Designing a minibinder against a bacterial acyl-CoA thioesterase

Our target was a bacterial acyl-CoA thioesterase: MKYYSRHCVKPGDLNPAQRLFGGQLLAWIDEEAAIFAGCQMGTPMLVTKLMSEIDFISPACCGDVVEFGFEVVGIGQSSLTVHCEVRNKQTQQLIVQVEQIVFVALDANGKPTPHTKAGMSLEQARRATKRNREVRERRLAG

We started from this binder: GPKELVLSLEGLDDDGRPVTIRREFPDFDAVVRAMRRFESLFDRDAPKRASIEQRGDSPPAFPESREAVERAFS

Predicted starting complex, target first:
């Protein structure tokens, strides 16, 4: 599991009990997960089909920095399934876990279309992602 | 108009009694707004479980514009 993004909890993000609103957290998860899934599928043309099961485990409070971790757990012809974990950056405490978020890649007509990882095993897809990151990092360092 | 997403939400209230909500919404923004209203029904410190799913053969109802995703690809 790698953590790709972070949000600071601000006063405007709080419910009356001084906790991060669950709805705000879901909005951040959908956006950040869509960025991750789009990069994995090689297209910004995608939609979310499902978030389940979403477990709200512990609260976040004003001034907390929450970080969003993602991992590919399923690959279909036009779909990608992502597992999400959100934790407090300072304490490492788990805030929310989303077992599965399902995305579908779309063509210009809004119809499901095969994506760049279609037909790969999870191991193949994870290996390809790691290799591409390492190549890019070496080029930037050089 | 049509209700494209189903929110299921369950947990405990302040008395430790189970609360279960299953409601349909036209889009994800409506789900997010409803979550703000529903949170007061639950014990703030108790765990909650939710799911959000696209109904059957309906058009996608999560955010159609992925401007942030497109920007990340730029």
């Amino acid at each position: 599991m790698k953590y790709y993004s972070r949000h600071c909890v601000k006063p405007g993000d709080l419910n009356p009990a001084q906790r991060l609103f669950g709805g705000q957290l879901l909005a951040w998860i959908d956006e950040e997960a869509a960025i991750f899934a789009g990069c994995q599928m090689g297209t910004p043309m995608l939609v979310t089909k499902l978030m389940s099961e979403i477990d709200f485990i512990s609260p976040a409070c004003c001034g907390d920095v929450v970080e969003f971790g993602f991992e590919v757990v399923g690959i279909g012809q036009s779909s990608l399934t992502v597992h999400c974990e959100v934790r407090n950056k300072q304490t490492q405490q788990l805030i929310v876990q989303v077992e599965q978020i399902v995305f579908v890649a779309l063509d210009a007509n809004g119809k499901p279309t095969p994506h760049t990882k279609a037909g790969m095993s999870l191991e193949q897809a994870r290996r390809a992602t790691k290799r591409n990151r390492e190549v890019r990092e070496r080029r930037l360092a050089g | 108009g049509p209700k494209e997403l189903v929110l299921s939400l369950e947990g405990l209230d302040d008395d430790g009694r189970p609360v279960t909500i299953r409601r349909e919404f036209p889009d994800f923004d409506a789900v997010v707004r409803a979550m703000r209203r529903f949170e007061s029904l639950f014990d703030r410190d108790a765990p909650k479980r939710a799911s959000i799913e696209q109904r059957g053969d309906s058009p996608p109802a999560f955010p159609e514009s992925r401007e942030a995703v497109e920007r990340a690809f730029s």

Every structure and binding outcome here came from a model, and none was measured.

1. The first mutant made R36K, E39Y and F62Q in the starting design, our initial incumbent. Binder R36 and E39 had touched target F21, with E39 also hydrogen-bonding to target N15 and the G22 backbone, while binder F62 lay against target T48 and K49. The changes were predicted to be strongly unfavorable for binding and were dropped. The model could not place this mutant reliably, so the cause stayed open.

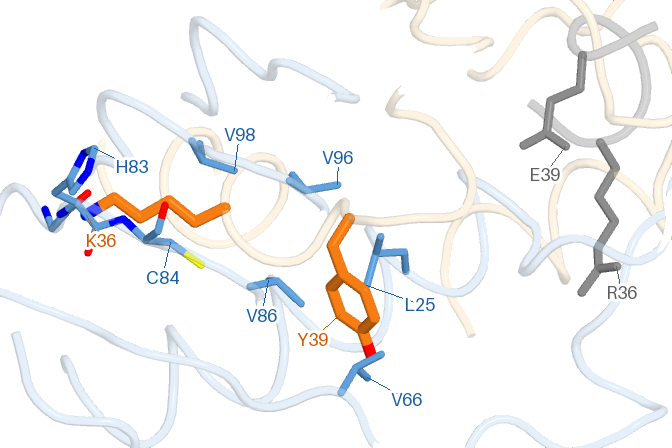
E39Y and R36K, laid onto the earlier pose, with target residues including L25, V82 and V96 (old side chains gray, new ones orange, target blue). In every panel, a dashed line is a polar contact in that particular model; the text goes by what most predictions agree on, which may be fewer bonds.

2. Next came E39D, shortening that acid in the binder's first helix, and P47E, at a loop proline that grazed target F56. The pair weakened predicted binding, and the incumbent stayed. Binder E47 met target I57, while D39 kept the bond to target N15 but lost F21 and G22. Aspartate may have been too short to span the site.

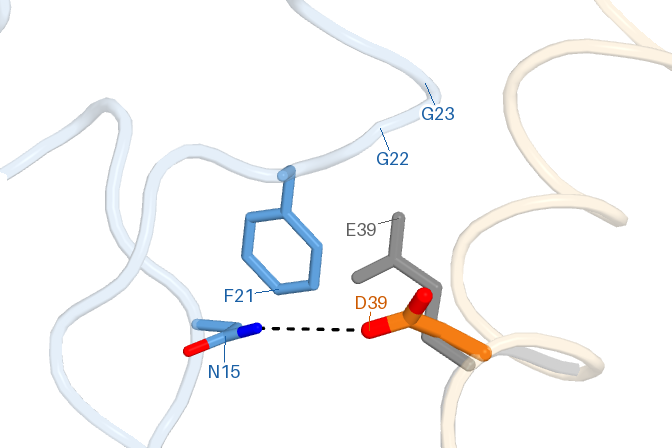
E39D with target N15, F21, G22 and G23.

3. F28L and M35F changed the same helix. Binder F28 had covered target L26, A27, D30 and M51, and binder M35 touched target G22, G23, L26 and F56. Per the model, the pair probably impaired recognition of the target, so we discarded it. F35 kept methionine's partners, but L28 reached only target D30, suggesting that leucine covered too little of this largely nonpolar patch.

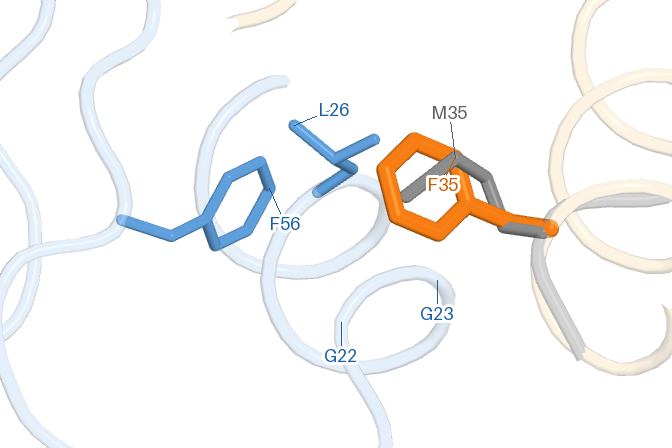
M35F with target G22, G23, L26 and F56.

4. E39I replaced the hydrogen-bonding glutamate, and R49T replaced an arginine in the binder's third strand that formed salt bridges with target E53 and D55. This mutant was computed to be highly unfavorable for binding and was set aside. Both new side chains merely brushed the target. Isoleucine offers no hydrogen-bonding group and threonine no charge, so either loss could have mattered.

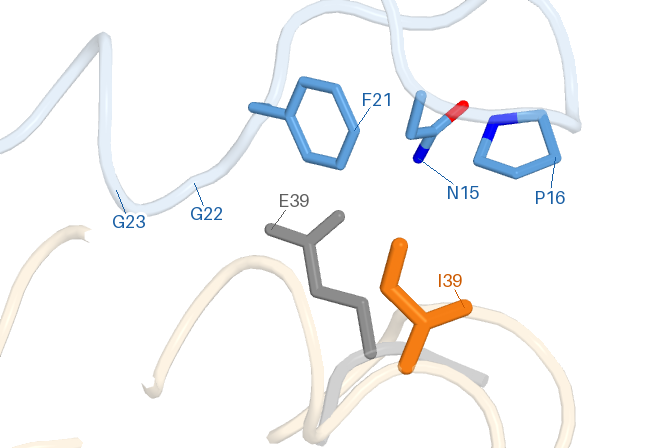
E39I with target N15, P16, F21, G22 and G23.

5. S51R and Q54A lay further along that strand, where binder S51 touched target S52 and binder Q54 paired its backbone with target K49. The changes improved predicted binding, giving us a new incumbent. R51 hydrogen-bonded to target S52 and reached L50, while A54 preserved the backbone pairing. Binder F62 and S65 also gained contact with target D30. Arginine's reach plausibly helped, though neither change was tested alone.

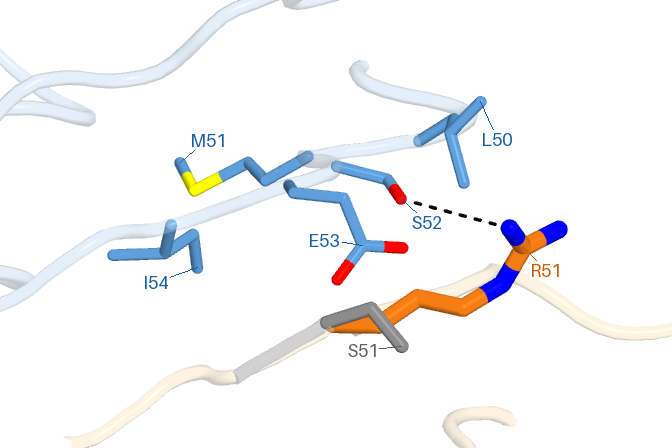
S51R with target residues L50 through I54.

6. We then tried R49L, A50K and I52V. Binder R49 had bridged the target's acids, while A50 and I52 paired backbones with target I54 and M51, respectively, and rested against them. Per the model, this set probably impaired recognition severely, and we rejected it. K50 found target D55, but L49 lost the salt bridges and V52 kept only its backbone bond. The bond between binder K48 and target F56 also vanished, suggesting a loosened strand.

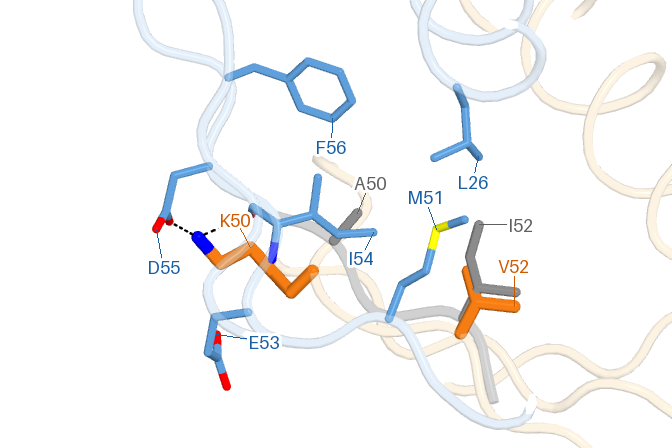
A50K and I52V with target L26, M51 and E53 through F56.

7. E39F and A50I put larger hydrophobic groups at the binder glutamate facing target N15 and the alanine against target I54. They were predicted to be very unfavorable for binding and went no further. No trustworthy complex emerged. Lost hydrogen bonds or a crowded strand were possible explanations, but we had no contacts to check.

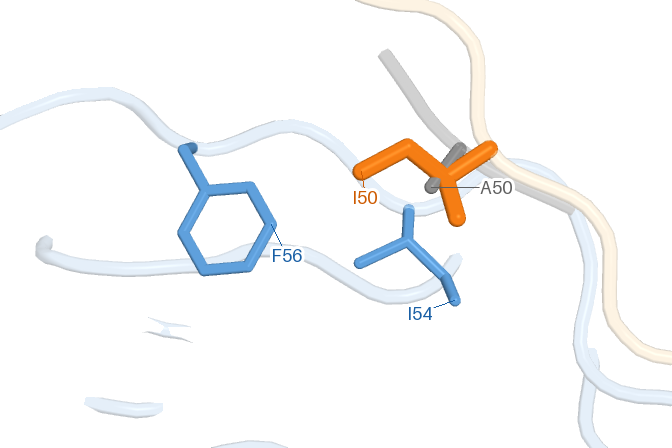
A50I with target I54 and F56.

8. This mutant combined L7F, R44Q and A54N. Binder L7, in the first strand, had no stable target contact, loop residue R44 lay against the like-charged target R19, and A54 paired with target K49. The combination improved modelled binding and became the incumbent. F7 still made no steady contact, Q44 hydrogen-bonded to target N15 and touched A17, and N54 added hydrogen bonding to target K49 and the T48 backbone. Those polar contacts, or relief of charge repulsion, may have contributed.

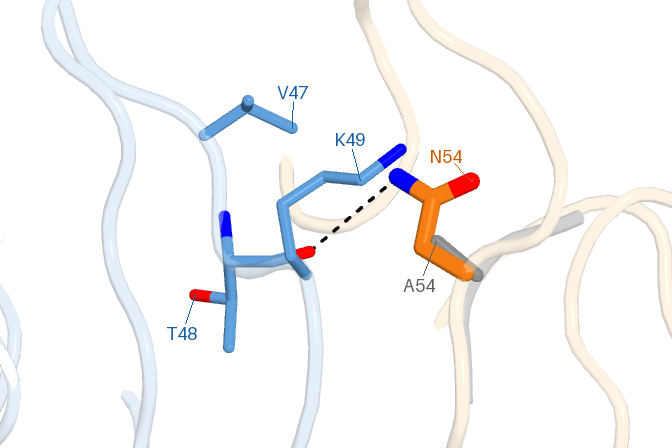
A54N with target V47, T48 and K49.

9. L9S and R55H altered binder residues that only skimmed target F56 and K49, respectively. Per the model, they probably impaired recognition greatly, and the incumbent stood. S9 had no lasting contact, H55 still skimmed target K49, and binder Q44 lost target N15 and A17. The local contacts explained little, although serine in place of leucine might have disturbed the binder's own core.

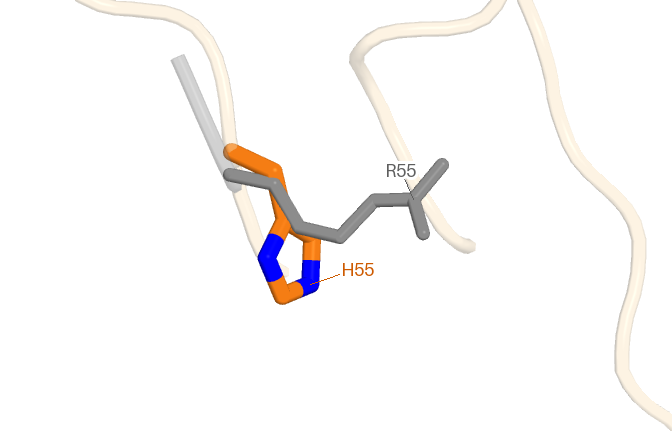
R55H, with no target residue close enough to draw.

10. Q44R restored arginine where glutamine had touched target N15 and A17, and I52Q made a strand residue polar where it met target M51 and I54. The pair was predicted to be sharply unfavorable for binding and was abandoned. Its placement on the target was uncertain. Earlier incumbents had tolerated R44, so suspicion fell on putting an amide against hydrophobic side chains.

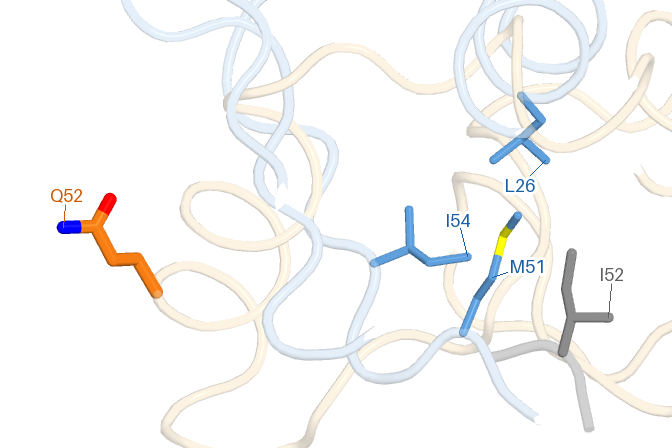
I52Q, laid onto the earlier pose, with target L26, M51 and I54.

11. Next were L9Y, V32I and E39Y. Binder L9 had grazed target F56, helix residue V32 sat against target G23, and E39 bonded to target N15 and G22. The changes greatly weakened predicted binding and were not kept. Y9 made no stable contact, I32 shifted to target L26, and Y39 lost the hydrogen bonds. Binder F28 also left target L26 and A27, as though the added bulk had displaced the helix.

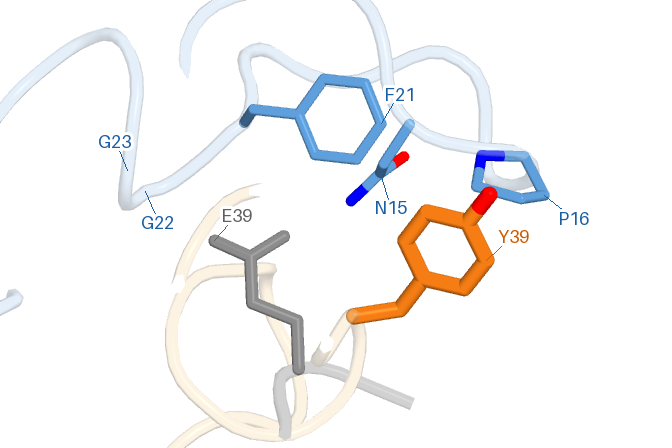
E39Y with target N15, P16, F21, G22 and G23.

12. R49Y, R51W and N54Y put aromatic rings along the binder strand. R49 had bridged target E53 and D55, R51 touched target L50 and S52, and N54 bonded to target T48 and K49. Per the model, they probably damaged recognition badly, so we dropped them. All the rings touched the target, but the salt bridges and the hydrogen bonds at position 54 disappeared. Surface contact apparently could not replace those polar interactions.

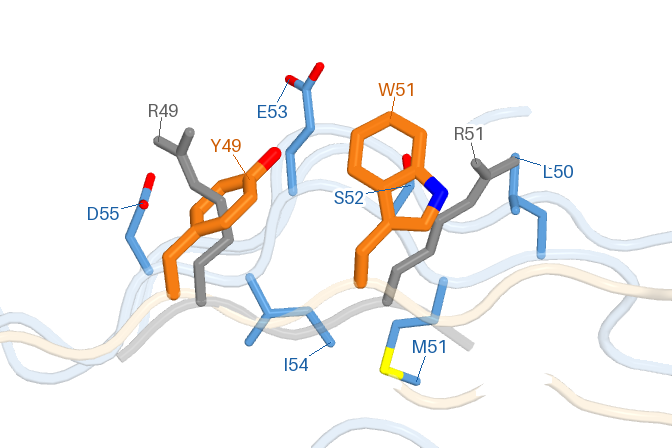
R51W and R49Y with target residues L50 through D55.

13. K48N and E53K changed binder strand residues that had paired with target F56 and touched target L50, respectively. They were computed to be highly unfavorable for binding, leaving the incumbent in place. Both kept their contacts, while binder R51 traded target L50 for a salt bridge with target E53. That small rearrangement did not readily explain so large a loss.

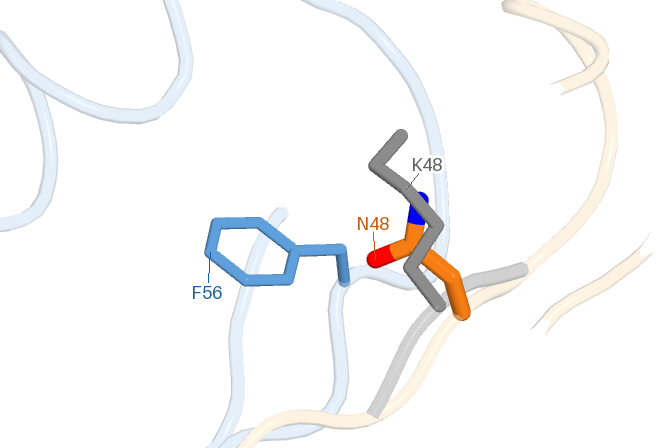
K48N with target F56.

14. We then combined K48W, R49K and F62N. Binder K48 had paired with target F56, R49 bridged target E53 and D55, and loop residue F62 touched target D30 and T48. These changes weakened predicted binding and were discarded. W48 held its contacts, but N62 lost its partners and K49 touched target D55 without a salt bridge. Positive charge alone seemed insufficient there, although losing the phenyl ring could also have hurt.

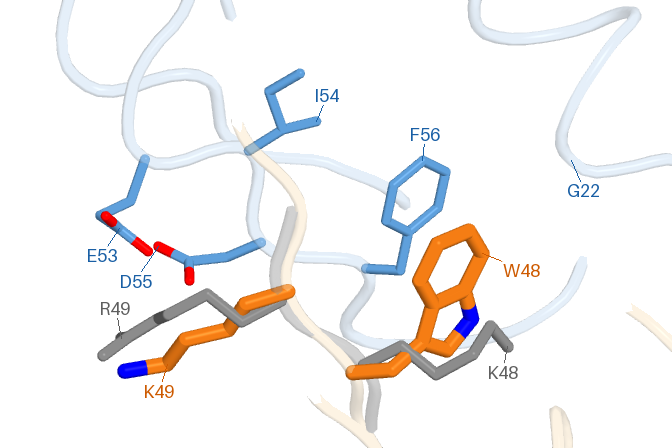
K48W and R49K with target G22 and E53 through F56.

15. N54Q lengthened the binder amide beside target T48 and K49, and R66E reversed a charge in the second helix that touched target M45. Per the model, the pair probably impaired recognition, and it was rejected. Q54 kept the backbone pairing but lost the extra hydrogen bonds, E66 had no steady partner, and binder A68 and V69 left target I35. Either a poorer amide fit or a shifted helix might have been responsible.

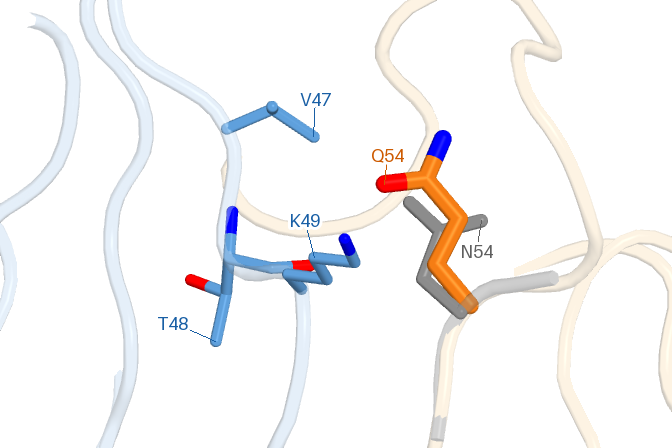
N54Q with target V47, T48 and K49.

16. Q44R returned, this time with P60A. Binder Q44 had contacted target N15 and A17, while loop residue P60 no longer had a stable partner. The pair was predicted to be favorable for binding and became the incumbent. R44 touched target A17 but lost N15 and approached the positive R19, and A60 made no steady contact. The contacts did not explain the gain, but it strengthened the case against I52Q in mutant 10.

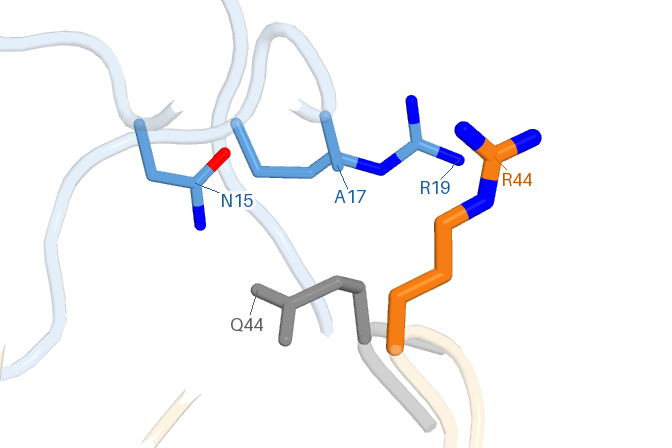
Q44R with target N15, A17 and R19.

17. F28Y added a hydroxyl to the binder ring against target L26, A27 and D30, while D57Q neutralized a loop salt bridge to target K49. The changes weakened modelled binding and were not retained. Y28 left its patch and only brushed target T48, and Q57 lost the bridge. The hydroxyl may have fitted poorly, but the missing charge was an equally plausible cause.

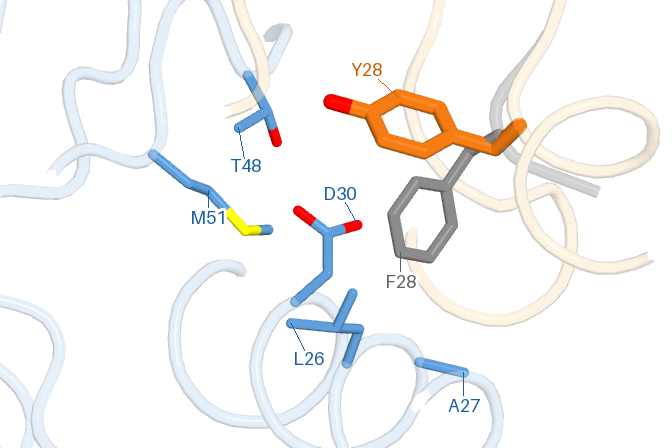
F28Y with target L26, A27, D30, T48 and M51.

18. D29A and R66Q removed a charge from each binder helix, at positions then without stable target contacts. Per the model, they probably enhanced recognition of the target, and we kept them. Neither new residue gained a steady partner. Binder R44 acquired a hydrogen bond to the target A17 backbone, while binder E64 approached the like-charged target D30, so any benefit was presumably indirect.

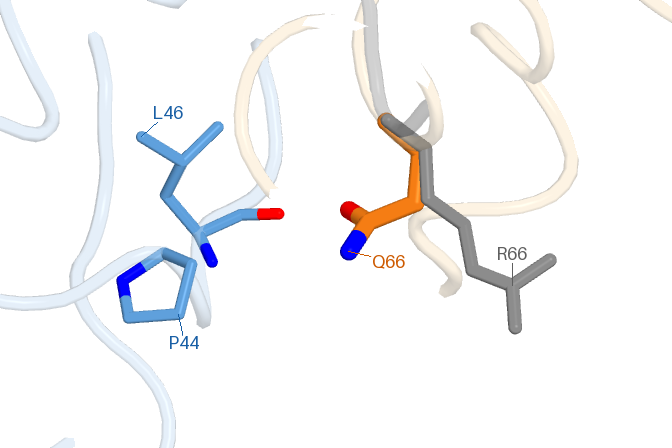
R66Q with target P44 and L46.

Mutant 18 was the best overall, with a confidently modelled interface and far better predicted binding than the start. It carried L7F, D29A, S51R, Q54N, P60A and R66Q, with position 44 back at arginine: GPKELVFSLEGLDDDGRPVTIRREFPDFAAVVRAMRRFESLFDRDAPKRARIENRGDSPAAFPESQEAVERAFS

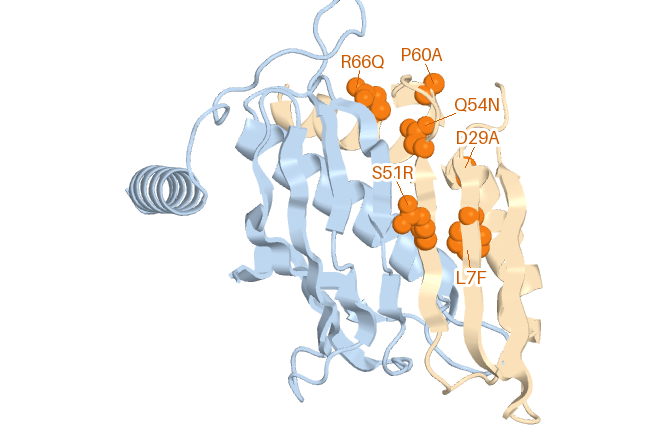
The final complex, with the target pale blue, the binder pale orange and side chains that differ from the start as orange spheres.

So what did this target want? The predictions favored a binder strand, residues 48 to 54, pairing its backbone with target K49 through F56. Along it they favored R49 for the target's acidic E53 and D55, small A50 and hydrophobic I52 against target I54, long R51 over target L50 and S52, and the short amide N54 beside target T48. Nearby, binder D57 complemented target K49.

In the first helix, they favored F28 against target L26 and A27, compact V32 against target G23, and E39 with the reach to bond to both target N15 and G22. Binder F62 covered target T48, while V69 and F73 supplied nonpolar contact around target I35 and P44, though those two were never varied.

The predictions argued against replacing binder E39 or R49, putting bulk at position 50 or polarity at 52, and lining the strand with aromatic rings. Because every mutant combined changes, each single-residue preference remained an inference.